User: What chemical problem does this site pose? The target is a putative transcriptional regulator from Rikenellaceae, and the binder is a nanobody.

Target: MNTKITELTRGEEEIMQILWRLGDAVVNDIIARTDEPHPKYTTVATFLKILENKGFVSHTAEGKSHRYFPLIGREEYARGVMSSMLSSYFDGSLAQLVSFFSRHENISAREMDEILEIMRNAKK

Starting nanobody: QVQLQESGGGLVQAGGSLRLSCAASRSFPFGFAVNWYRQPPGMQRELVATITSDGKTYYADSVKGRFTISRDRARNTVYLQMNSLKPEDTGVYYCNALRIELRELGKQNYWGQGTQVTVSS

Modelled complex:
Amino acid sequence: MNTKITELTRGEEEIMQILWRLGDAVVNDIIARTDEPHPKYTTVATFLKILENKGFVSHTAEGKSHRYFPLIGREEYARGVMSSMLSSYFDGSLAQLVSFFSRHENISAREMDEILEIMRNAKK
Amino acid sequence: QVQLQESGGGLVQAGGSLRLSCAASRSFPFGFAVNWYRQPPGMQRELVATITSDGKTYYADSVKGRFTISRDRARNTVYLQMNSLKPEDTGVYYCNALRIELRELGKQNYWGQGTQVTVSS
Repeated sequence: MNTKITELTRGEEEIMQILWRLGDAVVNDIIARTDEPHPKYTTVATFLKILENKGFVSHTAEGKSHRYFPLIGREEYARGVMSSMLSSYFDGSLAQLVSFFSRHENISAREMDEILEIMRNAKK
Repeated sequence: QVQLQESGGGLVQAGGSLRLSCAASRSFPFGFAVNWYRQPPGMQRELVATITSDGKTYYADSVKGRFTISRDRARNTVYLQMNSLKPEDTGVYYCNALRIELRELGKQNYWGQGTQVTVSS
């Protein structure tokens, strides 16, 4: 399987996180949810156009403005990111990911037992 | 790859109902959002309704409460139920299926040929 993440800039991803939280929004609603200093209206509108061209968002008309919404859910995007990380850094192997954390993190024996029990119970 | 075919358009009196269908030549795999657009005579094409890849629905203000988008995965078909039709709903209705290529820069974007809806007063 060939999986790659569609590249989002930091600003684009910030807007997606806001839209996933709000469900849908006009530009001013998005601005209100950013950290200070707030971006200019035109900056957010430009990111939304880029995201729309990439297929991440769409809009409906609301008066003279647009109401934007995500076309892909946050969970689906997160699965793509996880799959890409596994492919790029762990040869697509969940076992290698778990091995990495056991070598480079302080995973307790209790936590390891919990992980193994979760995986045993998911096996069919 | 995916071919989309709309059906169910036609002439209907104001207040009536139509159900549009958008049939896909292959399964809609996970990751596809499906949109209905319409193009009124002499006007720009506008989004009418969306069902997102994770099943959420969105509607233009002009059709909320009257139109319902739904998906039948077993039949590889998306429907647009249009109730309480108005002359302003007249136009060519297009089905659009869109998927982000999460592994590649780009997207899969498919359009149907369109189906005419005419609402007489």

Expert: The surface mixes nonpolar and charged side chains across loops, strands and helices. A binder must cover greasy patches while compensating any polar group it strips of water. The starting design has no reliable pose there.

Every structure and outcome here comes from computation, with nothing measured. Numbering runs sequentially along each chain, not by an antibody scheme. Mutated residues are the binder's, and the partners they touch are the target's.

User: With no pose, there are no contacts to go on. Do N35Y, S53G and L105Y, one per CDR, help or hurt?

Expert: They are predicted to hurt. The variant also lacks a dependable pose, so contacts cannot say why.

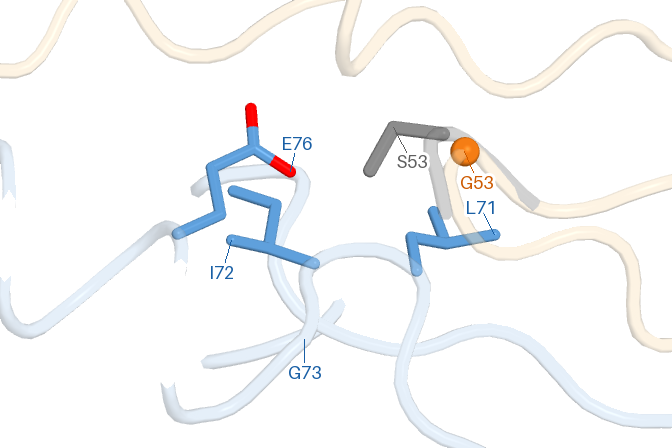
S53G near target Leu71, Ile72 and Gly73, with the old side chain gray, the new one orange and target residues blue. In every panel, a dashed line is a polar contact in that particular model; a bond that most other predictions lack is treated as absent in the text.

User: Should I expect S53D and D54I in CDR2, with R103K in CDR3, to boost binding?

Expert: No, expect a decline. The charges are rearranged, but the nanobody still finds no settled position.

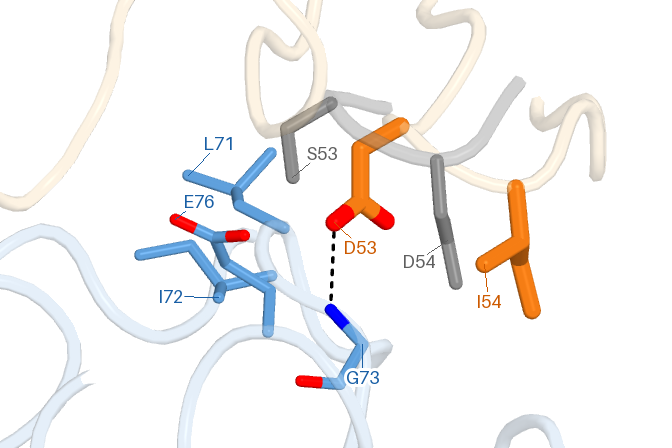
S53D and D54I near target Leu71, Ile72 and Glu76.

User: What is the expected outcome of F32Y in CDR1 and K107I in CDR3, again from the unplaced start?

Expert: Probably much improved binding, making this the incumbent. A pose emerges with Ile107 against target Phe56 and Ile72, while Tyr32 has no consistent partner. A branched hydrocarbon plausibly suits that nonpolar patch better than a charged lysine, though the trial cannot separate the two mutations.

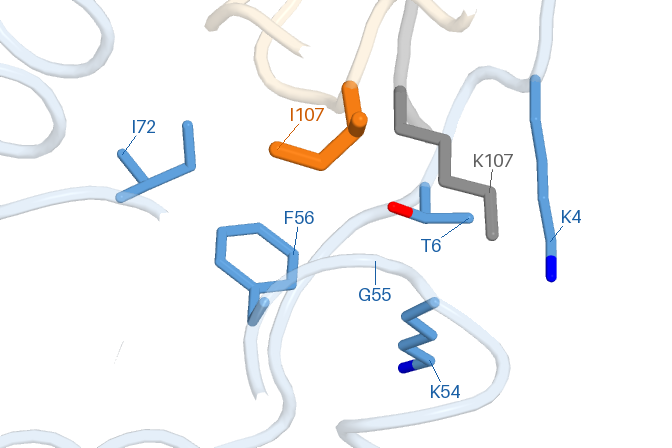
K107I near target Phe56 and Ile72, with the old binder laid onto the new pose.

User: The next trial makes G31R, S53Y and I107Y. Gly31 grazes Glu76, and Ile107 sits as you describe. Ser53 lies against Ile72 and hydrogen-bonds to the backbones of Leu71 and Gly73. Help or hurt?

Expert: They hurt badly in the prediction, and the pose dissolves. All three side chains grow, so crowding is a possible cause.

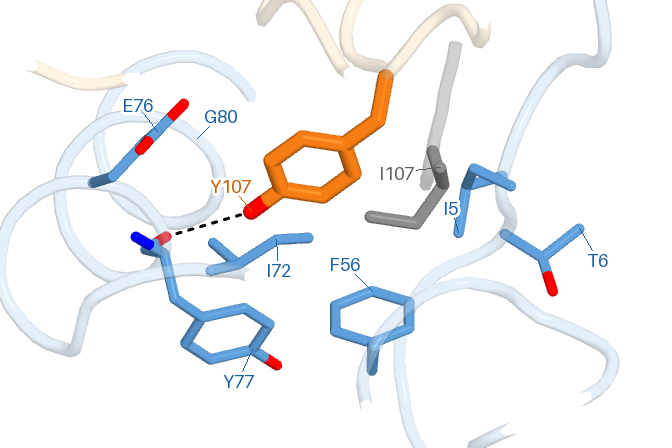
I107Y near target Phe56, Ile72 and Tyr77.

User: Should F28I and Q108E boost binding? Phe28 has no regular partner, and Gln108 just brushes Thr3.

Expert: No, expect a steep decline, with no trustworthy pose left. Such sparse contacts do not explain it.

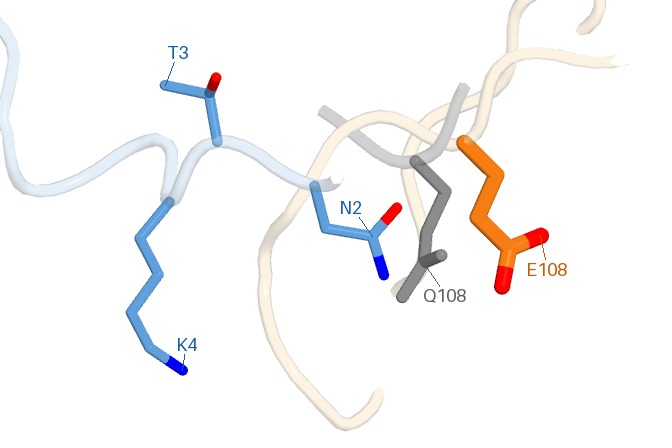
Q108E near target Asn2, Thr3 and Lys4.

User: What about Q108E with G106I, where the glycine skims Ile5 and Thr6?

Expert: Probably much diminished binding. Both new side chains rest on Asn2, and binder Asn109 gains a backbone hydrogen bond with Met1. However, binder Ser53, Ile100 and Leu105 lose their packing on Ile72, Tyr77 and Val81, respectively. Contacts at the target's tip seem a poor exchange for those.

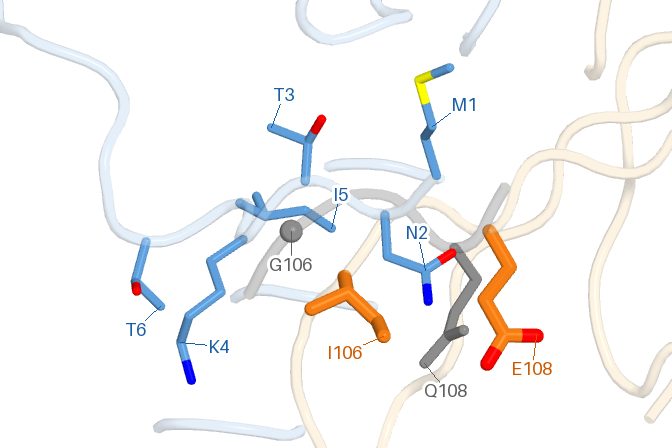
G106I and Q108E near target Met1, Asn2 and Thr3.

User: Do T50H, S53L and Y59W help or hurt? Thr50 leans on Phe69, Ser53 has its backbone partners, and Tyr59 hardly reaches Thr60.

Expert: They are predicted to hurt severely, leaving no reliable pose. CDR2 may lie too close to the target to accept three larger residues.

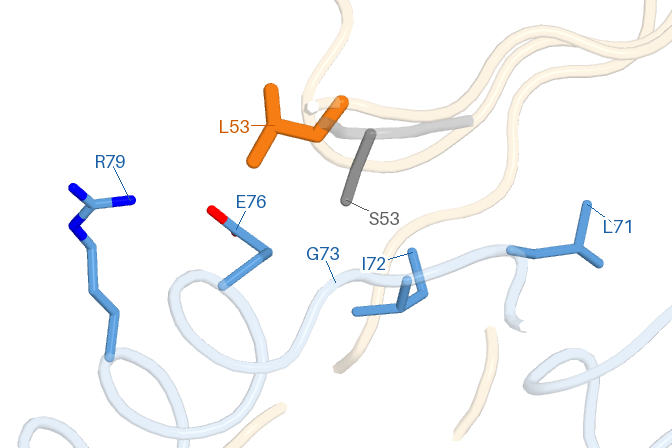
S53L near target Leu71, Ile72 and Gly73, with the variant laid onto the earlier pose.

User: Should I expect a boost from T52Y, L105H and Y110N? Thr52 packs against Phe69 and Leu71, Leu105 against Tyr77, Gly80 and Val81, and Tyr110 grazes Asn2.

Expert: No, expect a large decline and loss of the pose. Added bulk at 52 or a polar ring against the greasy helix face could be responsible.

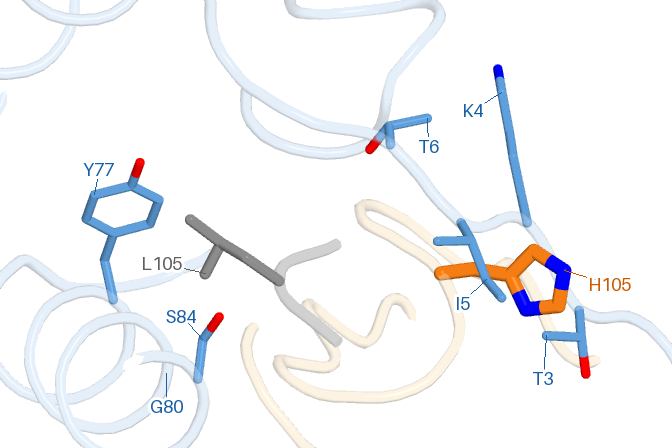
L105H near target Tyr77 and Gly80, with the variant laid onto the earlier pose.

User: What is the expected outcome of K56R, I100L and L105G? Lys56 brushes Gly23, Ile100 contacts Ile72 and Tyr77, and Leu105 lies on that helix.

Expert: Probably improved binding, so all three join the incumbent. The pose shifts. Arg56 hydrogen-bonds to Gly23's backbone, and Leu100 meets Phe56 and Tyr77 while its backbone bonds to Arg79. Gly105 only skims Glu7, but binder Leu102 now packs against Thr6, Glu7 and Gly80. Glycine's flexibility may let CDR3 reseat its other nonpolar residues.

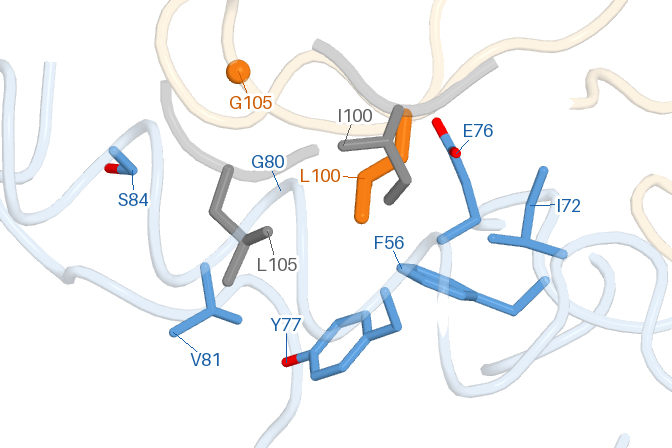
I100L and L105G near target Phe56, Tyr77 and Val81.

User: Do S53I and L98T help or hurt? Ser53 retains its contacts with Leu71, Ile72 and Gly73, while Leu98 lightly touches Gly55, Leu71 and Ile72.

Expert: They hurt considerably in the model. Thr98 keeps the light touches, but Ile53 loses serine's hydrogen bonds. Binder Arg56 trades its Gly23 bond for a salt bridge with Asp24, and binder Leu100 leaves Phe56 for Glu76. Every Ser53 replacement tried accompanies a decline, suggesting serine suits this spot, though none comes alone.

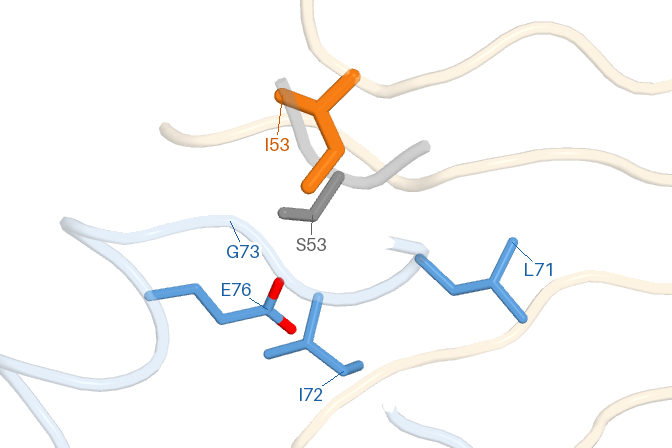
S53I near target Leu71, Ile72 and Gly73.

User: Should Y58H, G106I and N109D boost binding? Tyr58 hydrogen-bonds to Asp24 and packs against it, Thr60 and Phe69. Gly106 grazes Glu7, and Asn109 has no lasting contact.

Expert: Yes, a boost is likely, and this becomes the incumbent. His58 keeps only Phe69, Ile106 rests on Asn2, and Asp109 packs against Met1 and hydrogen-bonds to its backbone.

The pose moves again. Binder Tyr32 now bonds to Gly55's backbone and covers Leu71 and Ile72, a natural job for a ring with a hydroxyl. These gains apparently outweigh the packing lost by binder Phe30 and Thr52. G106I also appears in an earlier decline, so its context seems to matter.

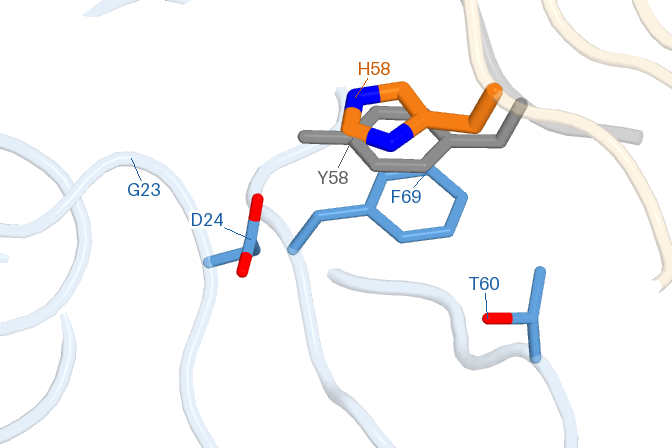
Y58H near target Asp24, Thr60 and Phe69.

User: What should I expect from R99S, E101T and Q108E in CDR3? Arg99 and Glu101 have no steady partners, and Gln108 brushes Met1 and Asn2.

Expert: Probably far weaker binding. Ser99 and Thr101 stay unengaged, and Glu108 adds only a graze of Thr3. Binder Ser53 regains backbone bonds, but binder Tyr32 loses Gly55, Leu71 and Ile72. The mutations may act indirectly, through loop shape.

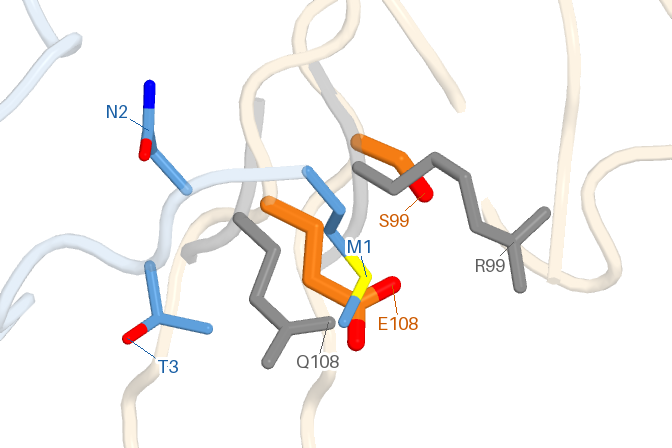
Q108E and R99S near target Met1, Asn2 and Thr3.

User: Do I106N and D109Y, at the residues holding Asn2 and Met1, help or hurt?

Expert: They are predicted to hurt greatly. Asn106 packs against Asn2 and Thr3, while Tyr109 leaves Met1 to bond with Gly55's backbone. Binder Tyr32 loses that same partner, along with Leu71 and Ile72, so the new tyrosine may be displacing it.

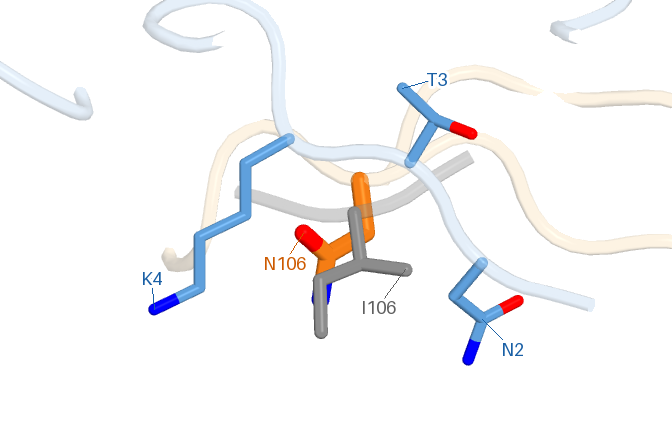
I106N near target Asn2, Thr3 and Lys4.

User: Should I expect a boost from V34D, E101T and Q108E? Val34 in CDR1, like Glu101, has no stable contact, and Gln108 skims the target's first two residues.

Expert: No, expect a decline. Contacts at those positions are unchanged, but binder Leu98 loses Met1. Position 34 usually faces a nanobody's core, where a charge could unsettle the fold.

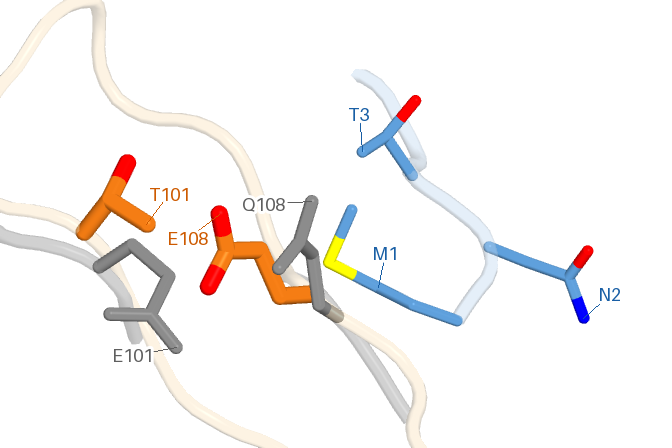
Q108E and E101T near target Met1, Asn2 and Thr3.

User: What is the expected outcome of E101V, G105L and I107T? Glu101 is unengaged, and Gly105 pairs backbones with Ile5. Ile107 does so with Thr3 and packs against Thr3, Ile5 and Phe56.

Expert: Probably diminished binding, in a shifted pose. Val101 stays free, and Leu105 returns to the helix at Tyr77, Gly80, Val81 and Ser84. Thr107 bonds to the backbones of Lys4 and Lys54 and touches Gly55 and Phe56. Binder Tyr32 again loses its hold. The helix packing seemingly cannot make up for that and the altered backbone pairing.

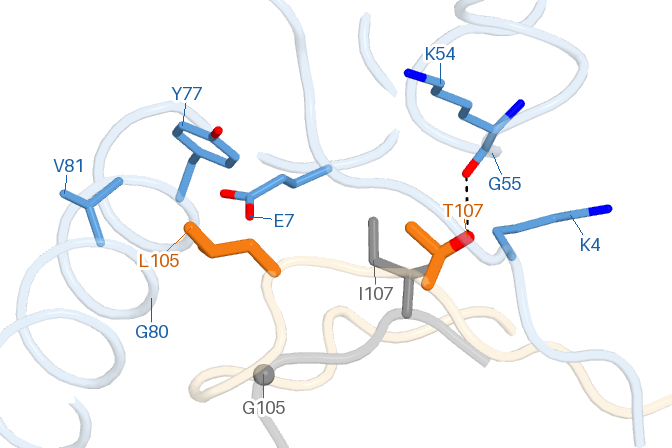
I107T and G105L near target Lys4, Lys54 and Tyr77.

User: Do V34D and Q108E help or hurt on their own, replacing that unengaged valine and lightly touching glutamine?

Expert: They hurt sharply in the prediction. Asp34 has no partner, and Glu108 still brushes Met1 and Asn2. Binder Leu98 loses Met1, and binder Arg56 loses a bond to Pro70's backbone. The decline is milder with E101T included, perhaps because that removes a negative charge.

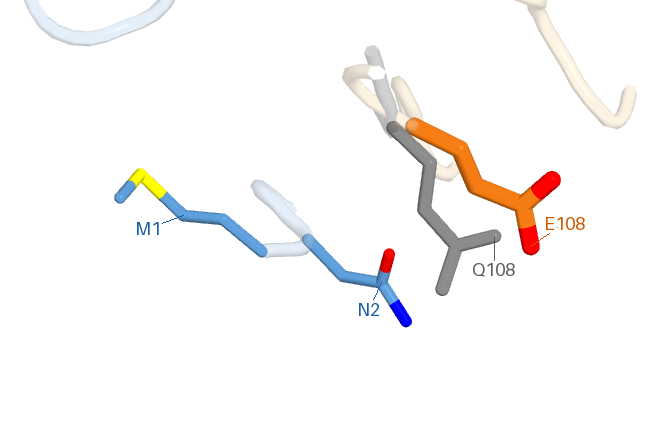
Q108E near target Met1 and Asn2.

User: Which design is best overall, and what does this target want?

Expert: The best carries F32Y, K56R, Y58H, I100L, L105G, G106I, K107I and N109D. Its predicted binding is far better than the start's, with moderate confidence in the interface.

Final nanobody: QVQLQESGGGLVQAGGSLRLSCAASRSFPFGYAVNWYRQPPGMQRELVATITSDGRTHYADSVKGRFTISRDRARNTVYLQMNSLKPEDTGVYYCNALRLELREGIIQDYWGQGTQVTVSS

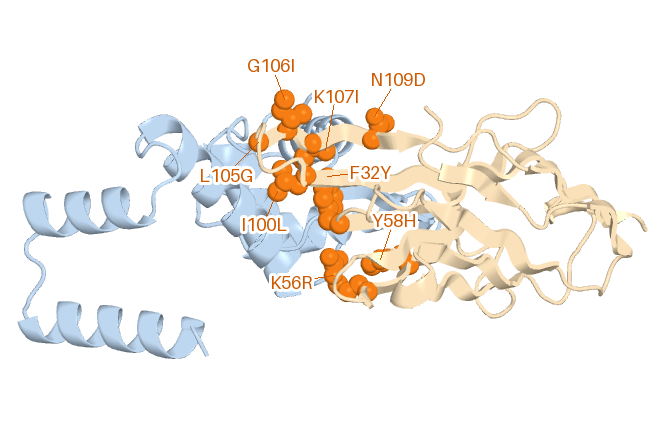
The whole final complex, with the target pale blue, the binder pale orange and side chains differing from the start as orange spheres.

The predictions favor a CDR3 that pairs with the target's N-terminal backbone: glycine at 105 opposite Ile5, isoleucine at 107 bonding to Thr3 and covering Ile5 and Phe56, and aspartate at 109 on Met1. Around these, binder Leu98, Leu100, Leu102 and Ile106 supply aliphatic packing.

They also favor tyrosine at 32, bonding to Gly55 while covering Leu71 and Ile72. Binder Leu47, Thr50 and His58 surround Phe69, and arginine at 56 donates a hydrogen bond to Pro70's backbone.

They disfavor variants that replace Ser53, enlarge positions 50 or 52, put acids at 34 or 108, or dislodge Tyr32. Since mutations come in groups, these are leanings about combinations more than verdicts on single residues.